# A minibinder for an ArnR1-like winged helix-turn-helix protein

The surface this binder covers is mostly helical, with exposed methionines and aromatic rings among charged and polar side chains. It belongs to an ArnR1-like winged helix-turn-helix domain-containing protein from Methanosarcinales. All structures and outcomes here are computed, and none has been tested experimentally.

Target sequence: MEEDYDELDDLIMQKPSEGDRVRMEHEMLDKAASHPIRRQIVISIGVFGKAEAGIKAEVETDDNTLKYHMDFLKNANIVVIKEDLFRLTDSGVDMLASIKSHKE

Starting binder, 65 residues: SFLEELGKSLSKEQKEKLRKIKNSVNETVNKLWPIANEMGRPIEIMKIIAILDDISGMLSELTAQ

Backbone model:
């Protein structure tokens, strides 16, 4: 006789909620876009990418604040570093497009 | 913002104390991100990060020029 029916049911019932996870990822992306300095960083990087020194020259804030927001964007999967350039992910390109459509 | 207007009533010393608190909040977020990533970004930790980031933003508005 197969054993413990409770153990199989527990494994099935413990599956994580994909809806909750997707909603939190969406909320974190919205959070990333809500801060003016993070919007300025995304604009500065643009669709072609930019070195950190260029971002620092265009985004007027202190070094500690800039590092915080750049790290936030990396952790939120809005930006990546590739070959010494900051580049936008697909989510970052969507954020940039949203920012520019607000101006229009 | 209303917080920026409220900040105009703060002394230089009060703003500097708030900036130090903001920096401490930012450091806490920076320490939480690697932990969250190692755990697979559980919802409860991500909510904590979001709340702390909101607090940091409000402190930035209070201490703006």
């Amino acid at each position: 006789m197969e054993e413990d029916y409770d153990e199989l049911d527990d494994l099935i019932m413990q599956k994580p909620s994909e809806g909750d996870r997707v909603r939190m990822e969406h909320e974190m992306l919205d959070k990333a876009a809500s801060h003016p300095i993070r919007r300025q960083i995304v604009i500065s990087i643009g669709v072609f990418g930019k070195a950190e020194a260029g971002i620092k020259a265009e985004v007027e804030t202190d070094d500690n604040t800039l590092k915080y927001h750049m790290d936030f964007l990396k952790n939120a999967n809005i930006v990546v570093i590739k070959e010494d350039l900051f580049r936008l992910t697909d989510s970052g390109v969507d954020m940039l497009a949203s920012i520019k459509s607000h101006k229009e | 913002s209303f917080l920026e207007e409220l900040g105009k009533s703060l002394s230089k010393e009060q703003k500097e104390k708030l900036r130090k608190i903001k920096n401490s909040v930012n450091e806490t977020v920076n320490k939480l991100w690697p932990i969250a990533n190692e755990m697979g970004r559980p919802i409860e930790i991500m909510k904590i990060i979001a709340i702390l980031d909101d607090i940091s933003g409000m402190l930035s508005e209070l201490t703006a020029q």

The binder meets the target with helix 2, helix 3 and the loop between them. Each trial edits the incumbent, the best design so far, and is compared with it.

## Helix 3 and a proline in helix 2

Problem: Do Lys47 to Tyr and Asp53 to Ser make this a better binder?

Solution: No, a far worse one is predicted. In the incumbent's helix 3, Lys47 rests on target Met24, while Asp53 forms a salt bridge with target Arg38, hydrogen-bonds to Tyr68 and packs against Phe72. The variant has no reliable placement, and neither edit can be blamed alone.

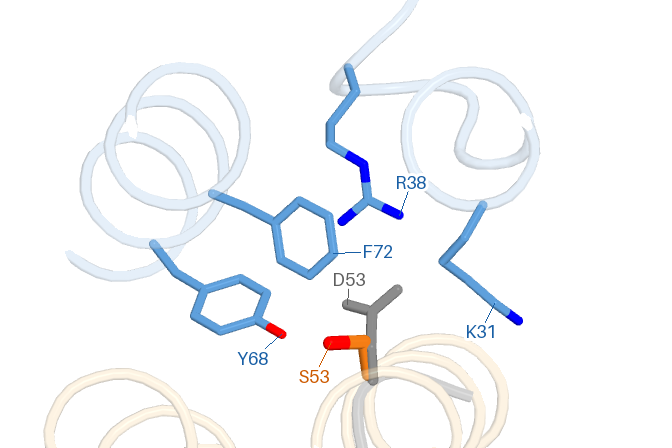
Asp53 to Ser on the incumbent's pose, with the old side chain gray, the new one orange and target Lys31, Arg38, Tyr68 and Phe72 blue. In every panel, a dashed line is a polar contact in that particular model; a bond that most other predictions lack is treated as absent in the text.

Problem: If we introduce Asp53 to Glu, should we expect improvement?

Solution: No, expect a steep decline. The charge survives, yet no dependable pose emerges. The extra methylene probably pushes the carboxylate beyond where it can meet both target Arg38 and Tyr68.

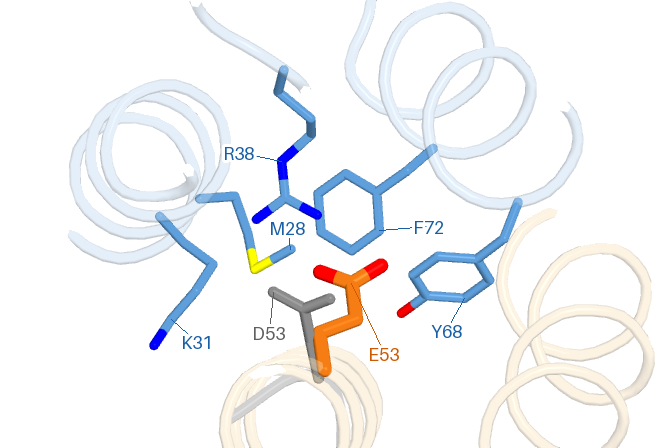
Asp53 to Glu on the incumbent's pose, near target Arg38, Tyr68 and Phe72.

Problem: For binding, is Pro34 to Ala an upgrade or a downgrade?

Solution: A predicted upgrade, and the new incumbent. Neither residue holds a steady target contact. Alanine restores a backbone hydrogen-bond donor that proline lacks, so it may steady helix 2.

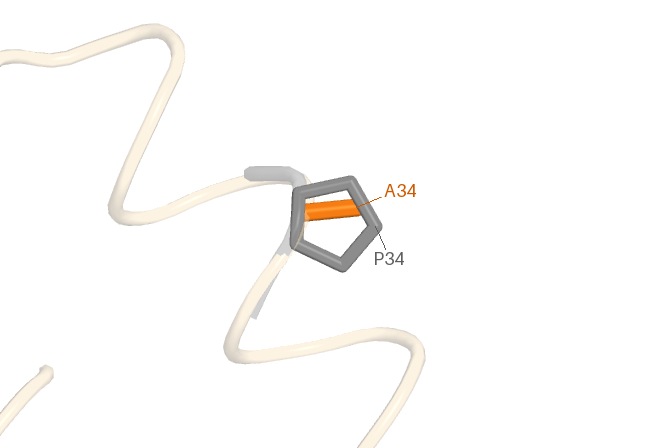
Pro34 to Ala, with no target residue close enough to draw.

Problem: Would the Ile49 to Val variant bind more weakly or more strongly?

Solution: More weakly, by prediction. Ile49 in helix 3 grazes target Met28 and Phe72, whereas valine reaches only Met28. Binder Ala50 and Asp53 gain polar contacts with target Lys31, so the contacts do not readily explain the decline.

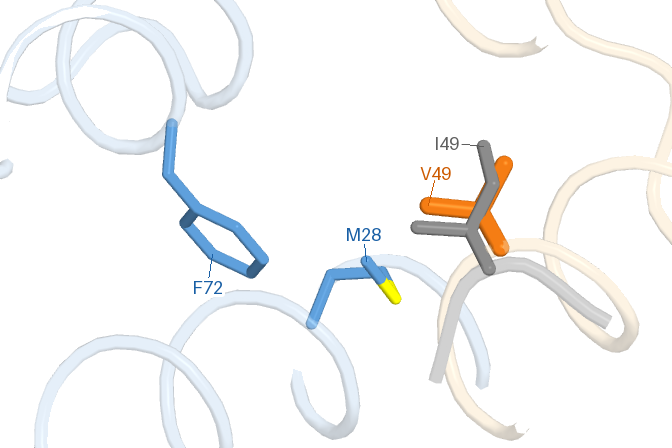
Ile49 to Val beside target Met28 and Phe72.

Problem: Do Ala50 to Leu and Asp54 to Glu make a better binder?

Solution: Yes, they are predicted to, and both carry forward. In helix 3, Ala50 only brushes target Met28 and Lys31; leucine packs against both and Glu27. Glu54 gives up aspartate's salt bridge to Lys31, and binder Met46 leaves Met28. Fuller nonpolar packing may outweigh these losses, though neither edit is tested alone.

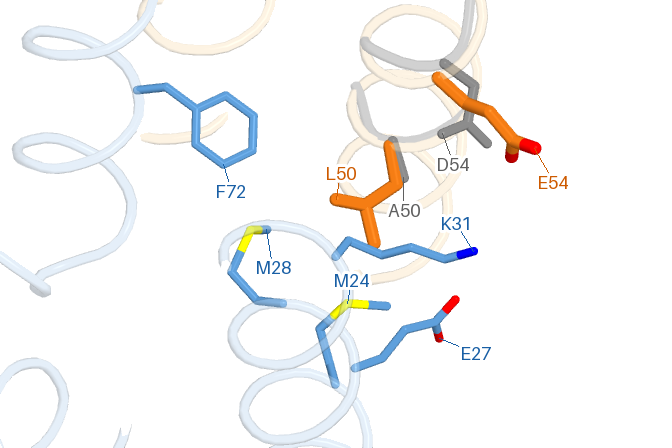
Ala50 to Leu and Asp54 to Glu, near target Glu27, Met28 and Lys31.

Problem: With Asp53 to Leu and Glu54 to Arg, should we expect improvement?

Solution: No, expect a large decline. The binder shifts: Leu53 skims target Val47 and Phe48, and Arg54 pairs with target Asp90. Former contacts with target Arg38, Tyr68, Asn75 and Met24 are lost. Replacing two acids plausibly spoils the match to basic Arg38 and Lys31.

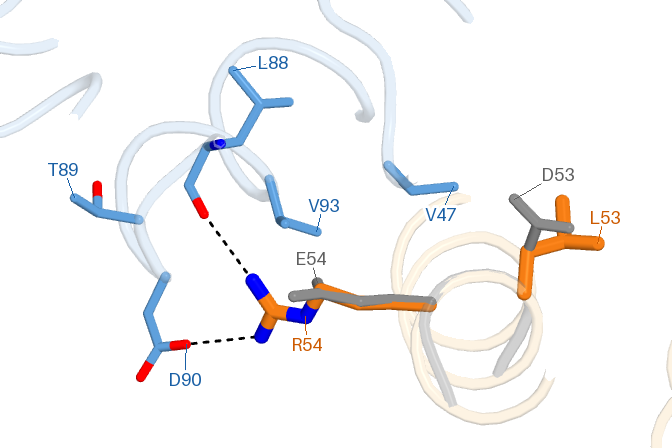
Asp53 to Leu and Glu54 to Arg, with the old binder laid onto the new pose near target Val47 and Asp90.

Problem: Is Glu54 to His an upgrade or a downgrade?

Solution: Neither; the prediction is a sideways move, and Glu54 stays. Both side chains merely graze target Lys31, suggesting that a negative charge adds little here.

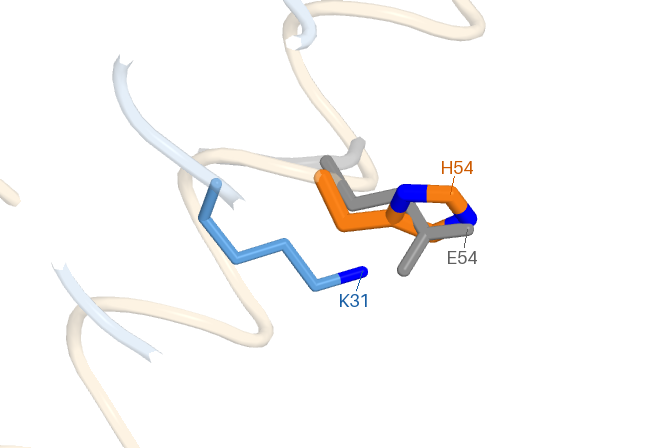
Glu54 to His beside target Lys31.

Problem: Would the Ile49 to Phe variant bind more weakly or more strongly?

Solution: Much more weakly, the prediction says. Isoleucine's light touch on target Phe72 disappears, and binder Trp33 leaves target Ala76, although contacts form elsewhere with target Asn64 and Met28. Since valine also loses ground, isoleucine's shape may help seat the helices.

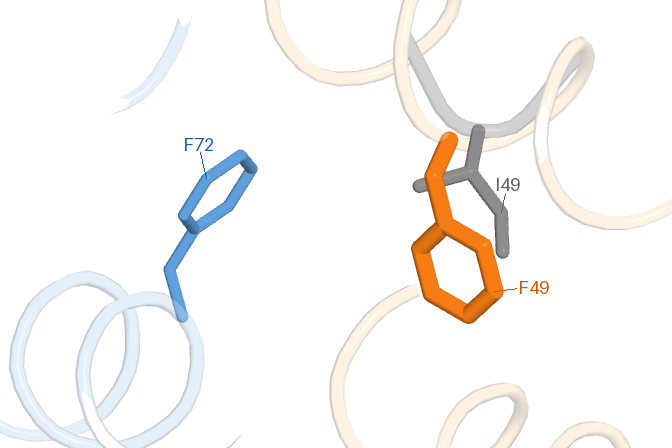
Ile49 to Phe near target Phe72.

## Helix 2 and the target's aromatic patch

Problem: Do Val29 to Leu and Met39 to Val make a better binder?

Solution: No, a much worse one is predicted. Leu29 lies against target Tyr68 as valine does, position 39 has no lasting target contact either way, and binder Trp33 loses target Ala76. These small changes leave the size of the drop unexplained.

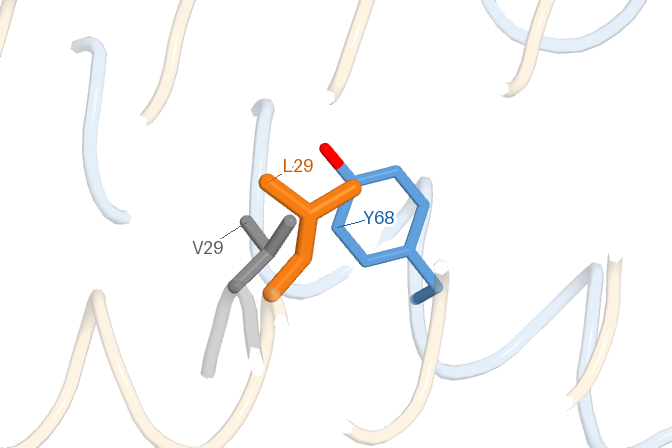
Val29 to Leu against target Tyr68.

Problem: If we introduce Trp33 to His, should we expect improvement?

Solution: No, expect a sharp decline. Trp33 in helix 2 covers target Met28, Phe72, Asn75 and Ala76; with histidine, the binder finds no convincing pose. A small polar ring probably suits this largely nonpolar patch poorly.

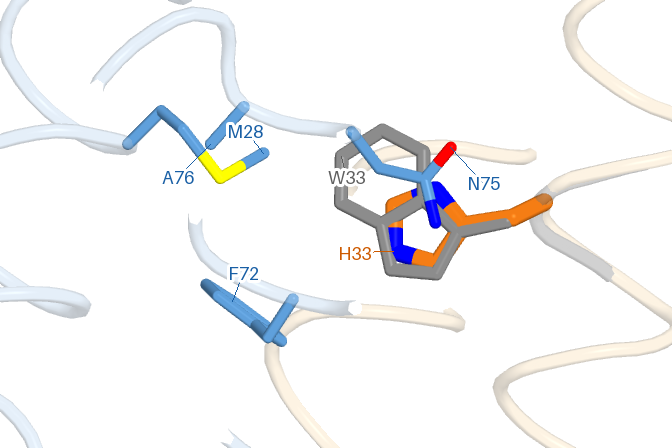
Trp33 to His on the incumbent's pose, near target Met28, Phe72, Asn75 and Ala76.

Problem: Is Asn30 to Gln an upgrade or a downgrade?

Solution: Neither, as modelled, so Asn30 stays. Asparagine skims target Tyr68 and Asp71, while the longer glutamine packs on Tyr68 and hydrogen-bonds to its backbone. Binder Trp33 loses target Ala76, perhaps cancelling the gain.

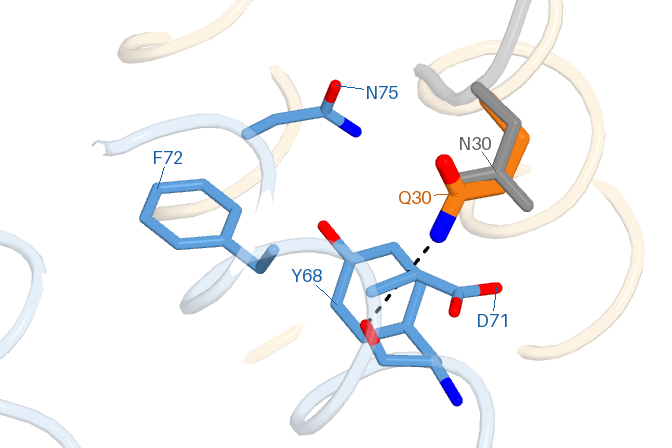
Asn30 to Gln near target Tyr68 and Asp71.

## Both helices and their connecting loop

Problem: Would Val29 to Phe with Lys47 to Tyr bind more weakly or more strongly?

Solution: Far more weakly, in the prediction. The incumbent sets Val29 against target Tyr68 and Lys47 against target Met24, but the variant cannot be placed reliably. Either ring might crowd the interface; Tyr47 is never tried alone.

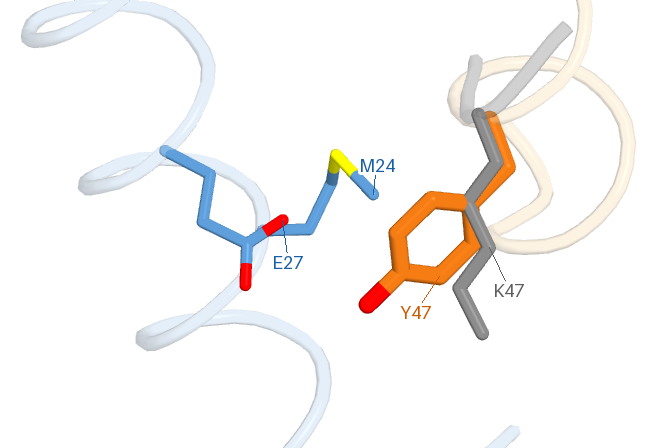
Lys47 to Tyr near target Met24 and Glu27.

Problem: Do Lys47 to Met and Asp53 to Ala make a better binder?

Solution: No, the predicted binder is far worse. Met47 keeps lysine's contact with target Met24. Ala53 packs against target Lys31 and Phe72 but cannot bond to Arg38 or Tyr68. That loss is the likelier cause, despite added packing from binder Val29 and Asn30.

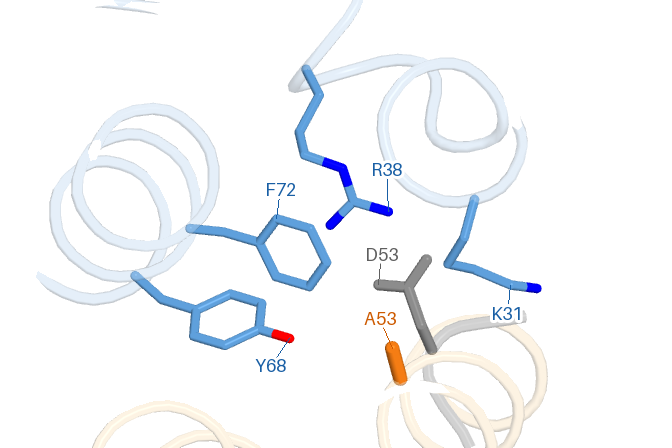
Asp53 to Ala among target Lys31, Arg38, Tyr68 and Phe72.

Problem: With Asn30 to Ser and Trp33 to Tyr, should we expect improvement?

Solution: No, expect a large drop. Ser30 still brushes target Tyr68 but not Asp71. Tyr33 keeps target Met28, Phe72 and Asn75 but misses Ala76. Its hydroxyl may be unwelcome there, though the serine could also be responsible.

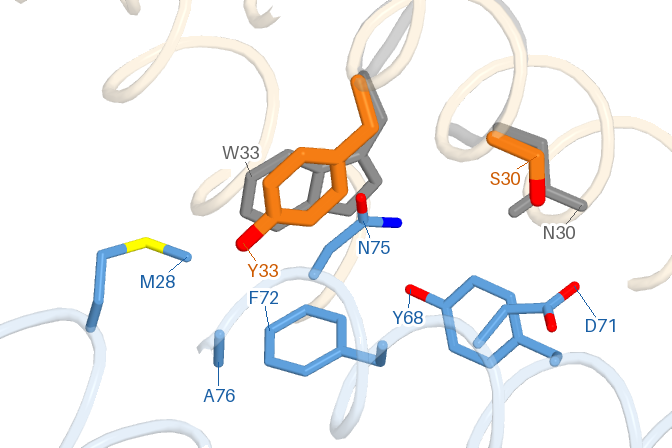
Trp33 to Tyr and Asn30 to Ser, near target Tyr68, Phe72 and Ala76.

Problem: Is Asn37 to Ser an upgrade or a downgrade?

Solution: Neither is predicted, and Asn37 stays. The shorter serine in helix 2 drops the hydrogen bond to target Asn75, while binder Ile43 picks up target Arg21. That bond appears dispensable.

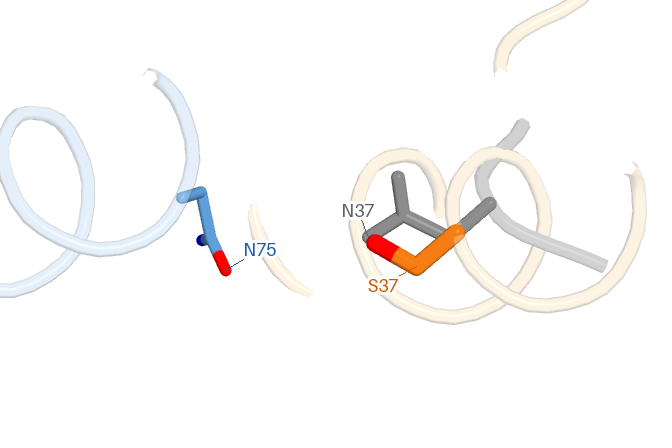
Asn37 to Ser near target Asn75.

Problem: Would the Arg41 to Ile variant bind more weakly or more strongly?

Solution: Much more weakly, according to the model. Arg41 reaches from the loop to hydrogen-bond with the backbone of target Asn75. Isoleucine's side chain cannot donate that bond, which may be why no trustworthy pose remains.

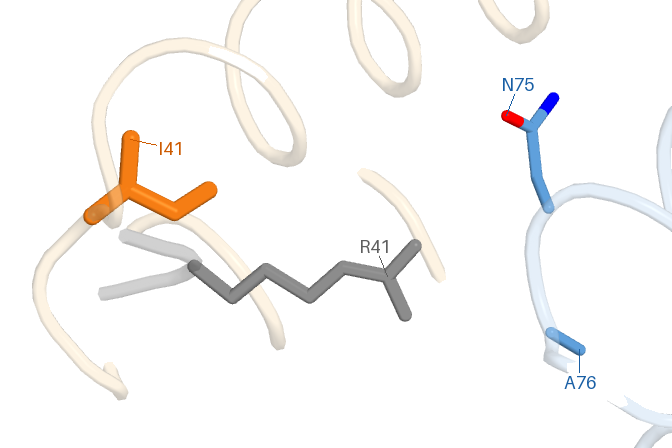
Arg41 to Ile on the incumbent's pose, near target Asn75 and Ala76.

## Around the target's Tyr68, Phe72 and Asn75

Problem: Does Trp33 to Phe make this a better binder?

Solution: Yes, it is predicted to, and it becomes the incumbent. Phenylalanine keeps tryptophan's contacts with target Met28, Phe72, Asn75 and Ala76. Binder Val29 gains target Phe72, and Asn30 packs and hydrogen-bonds with target Tyr68, though Asn37 loses its bond to Asn75. A compact ring without the polar groups of histidine or tyrosine may let helix 2 settle closer.

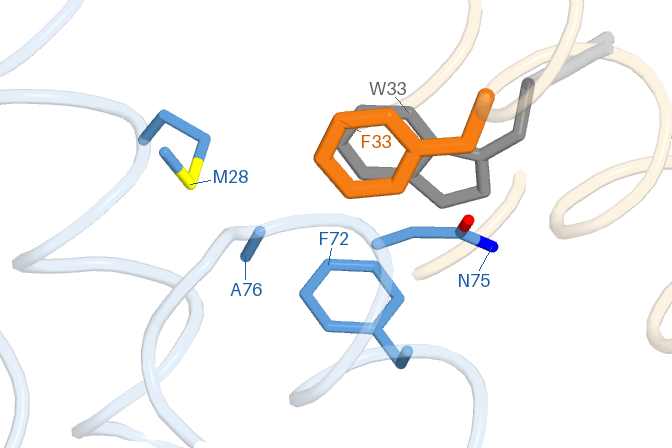
Trp33 to Phe against target Met28, Phe72, Asn75 and Ala76.

Problem: If we introduce Asp53 to Asn, should we expect improvement?

Solution: No, expect a decline. Asparagine retains the contacts with target Tyr68 and Phe72, but the salt bridge to Arg38 becomes an ordinary hydrogen bond. Taken with the glutamate trial, this suggests that charge and length both matter.

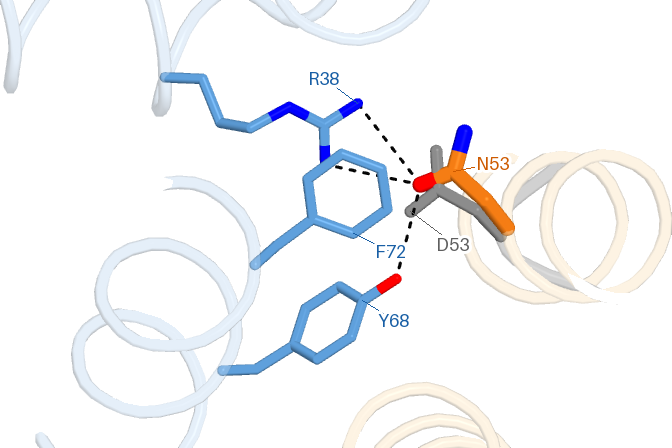
Asp53 to Asn near target Arg38, Tyr68 and Phe72.

Problem: Is Asn26 to Ile with Arg41 to His an upgrade or a downgrade?

Solution: A large predicted downgrade. Ile26 in helix 2 packs on target Tyr68 as asparagine does. The incumbent's Arg41 pairs with target Glu25 and bonds to the backbones of Asn75 and Ala76, whereas histidine only grazes Asn75. Binder Val29 and Asn30 also lose their recent gains. Losing arginine is the likelier cause, though this trial cannot isolate it.

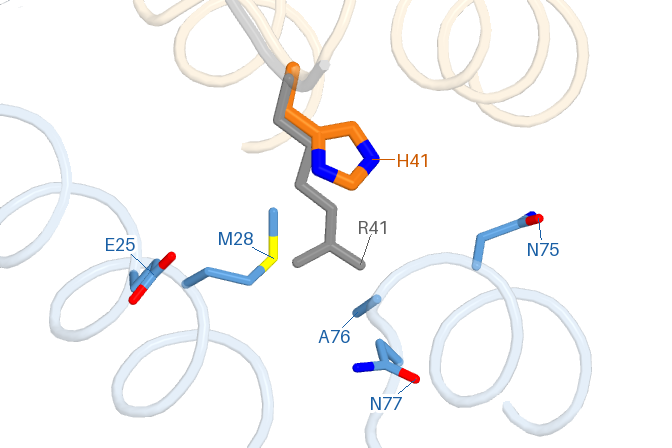
Arg41 to His near target Glu25, Asn75 and Ala76.

## What the target wants

The best design combines Pro34 to Ala, Ala50 to Leu, Asp54 to Glu and Trp33 to Phe. Its interface is modelled with confidence, and it is predicted to bind far better than the start.

Final binder: SFLEELGKSLSKEQKEKLRKIKNSVNETVNKLFAIANEMGRPIEIMKIILILDEISGMLSELTAQ

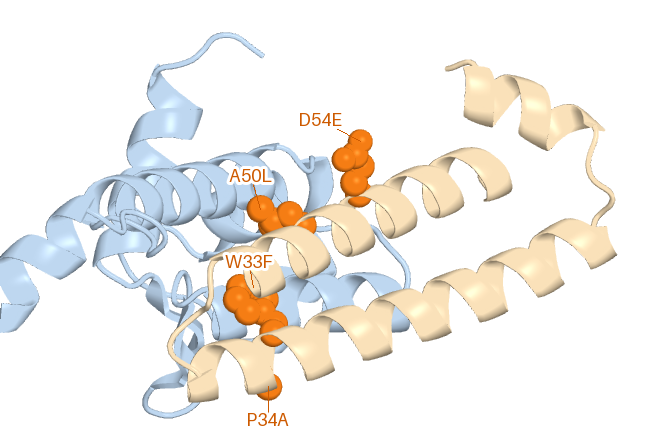
The final complex, with the target pale blue, the binder pale orange and side chains that differ from the start as orange spheres.

The predictions favor two charged anchors on the binder: a short acid, Asp53, facing target Arg38 and Tyr68, and a long base, Arg41, reaching target Glu25 and the backbone of Asn75 and Ala76. Between them they favor nonpolar packing, with Phe33 on target Met28 and Phe72 and Leu50, introduced alongside Glu54, across target Glu27, Met28 and Lys31.

Binder Asn26, Val29 and Asn30 cover target Tyr68, while Ile43, Met46 and Lys47 cover target Met24. Away from close contact, Ala34 is preferred to proline, and Ile49 to valine or phenylalanine. Positions 30, 37 and 54 each tolerate another polar residue.

The predictions argue against lengthening or neutralizing Asp53, replacing Arg41 or putting a polar ring at position 33. Larger residues at 29 and tyrosine at 47 also look risky, although they appear only in paired edits.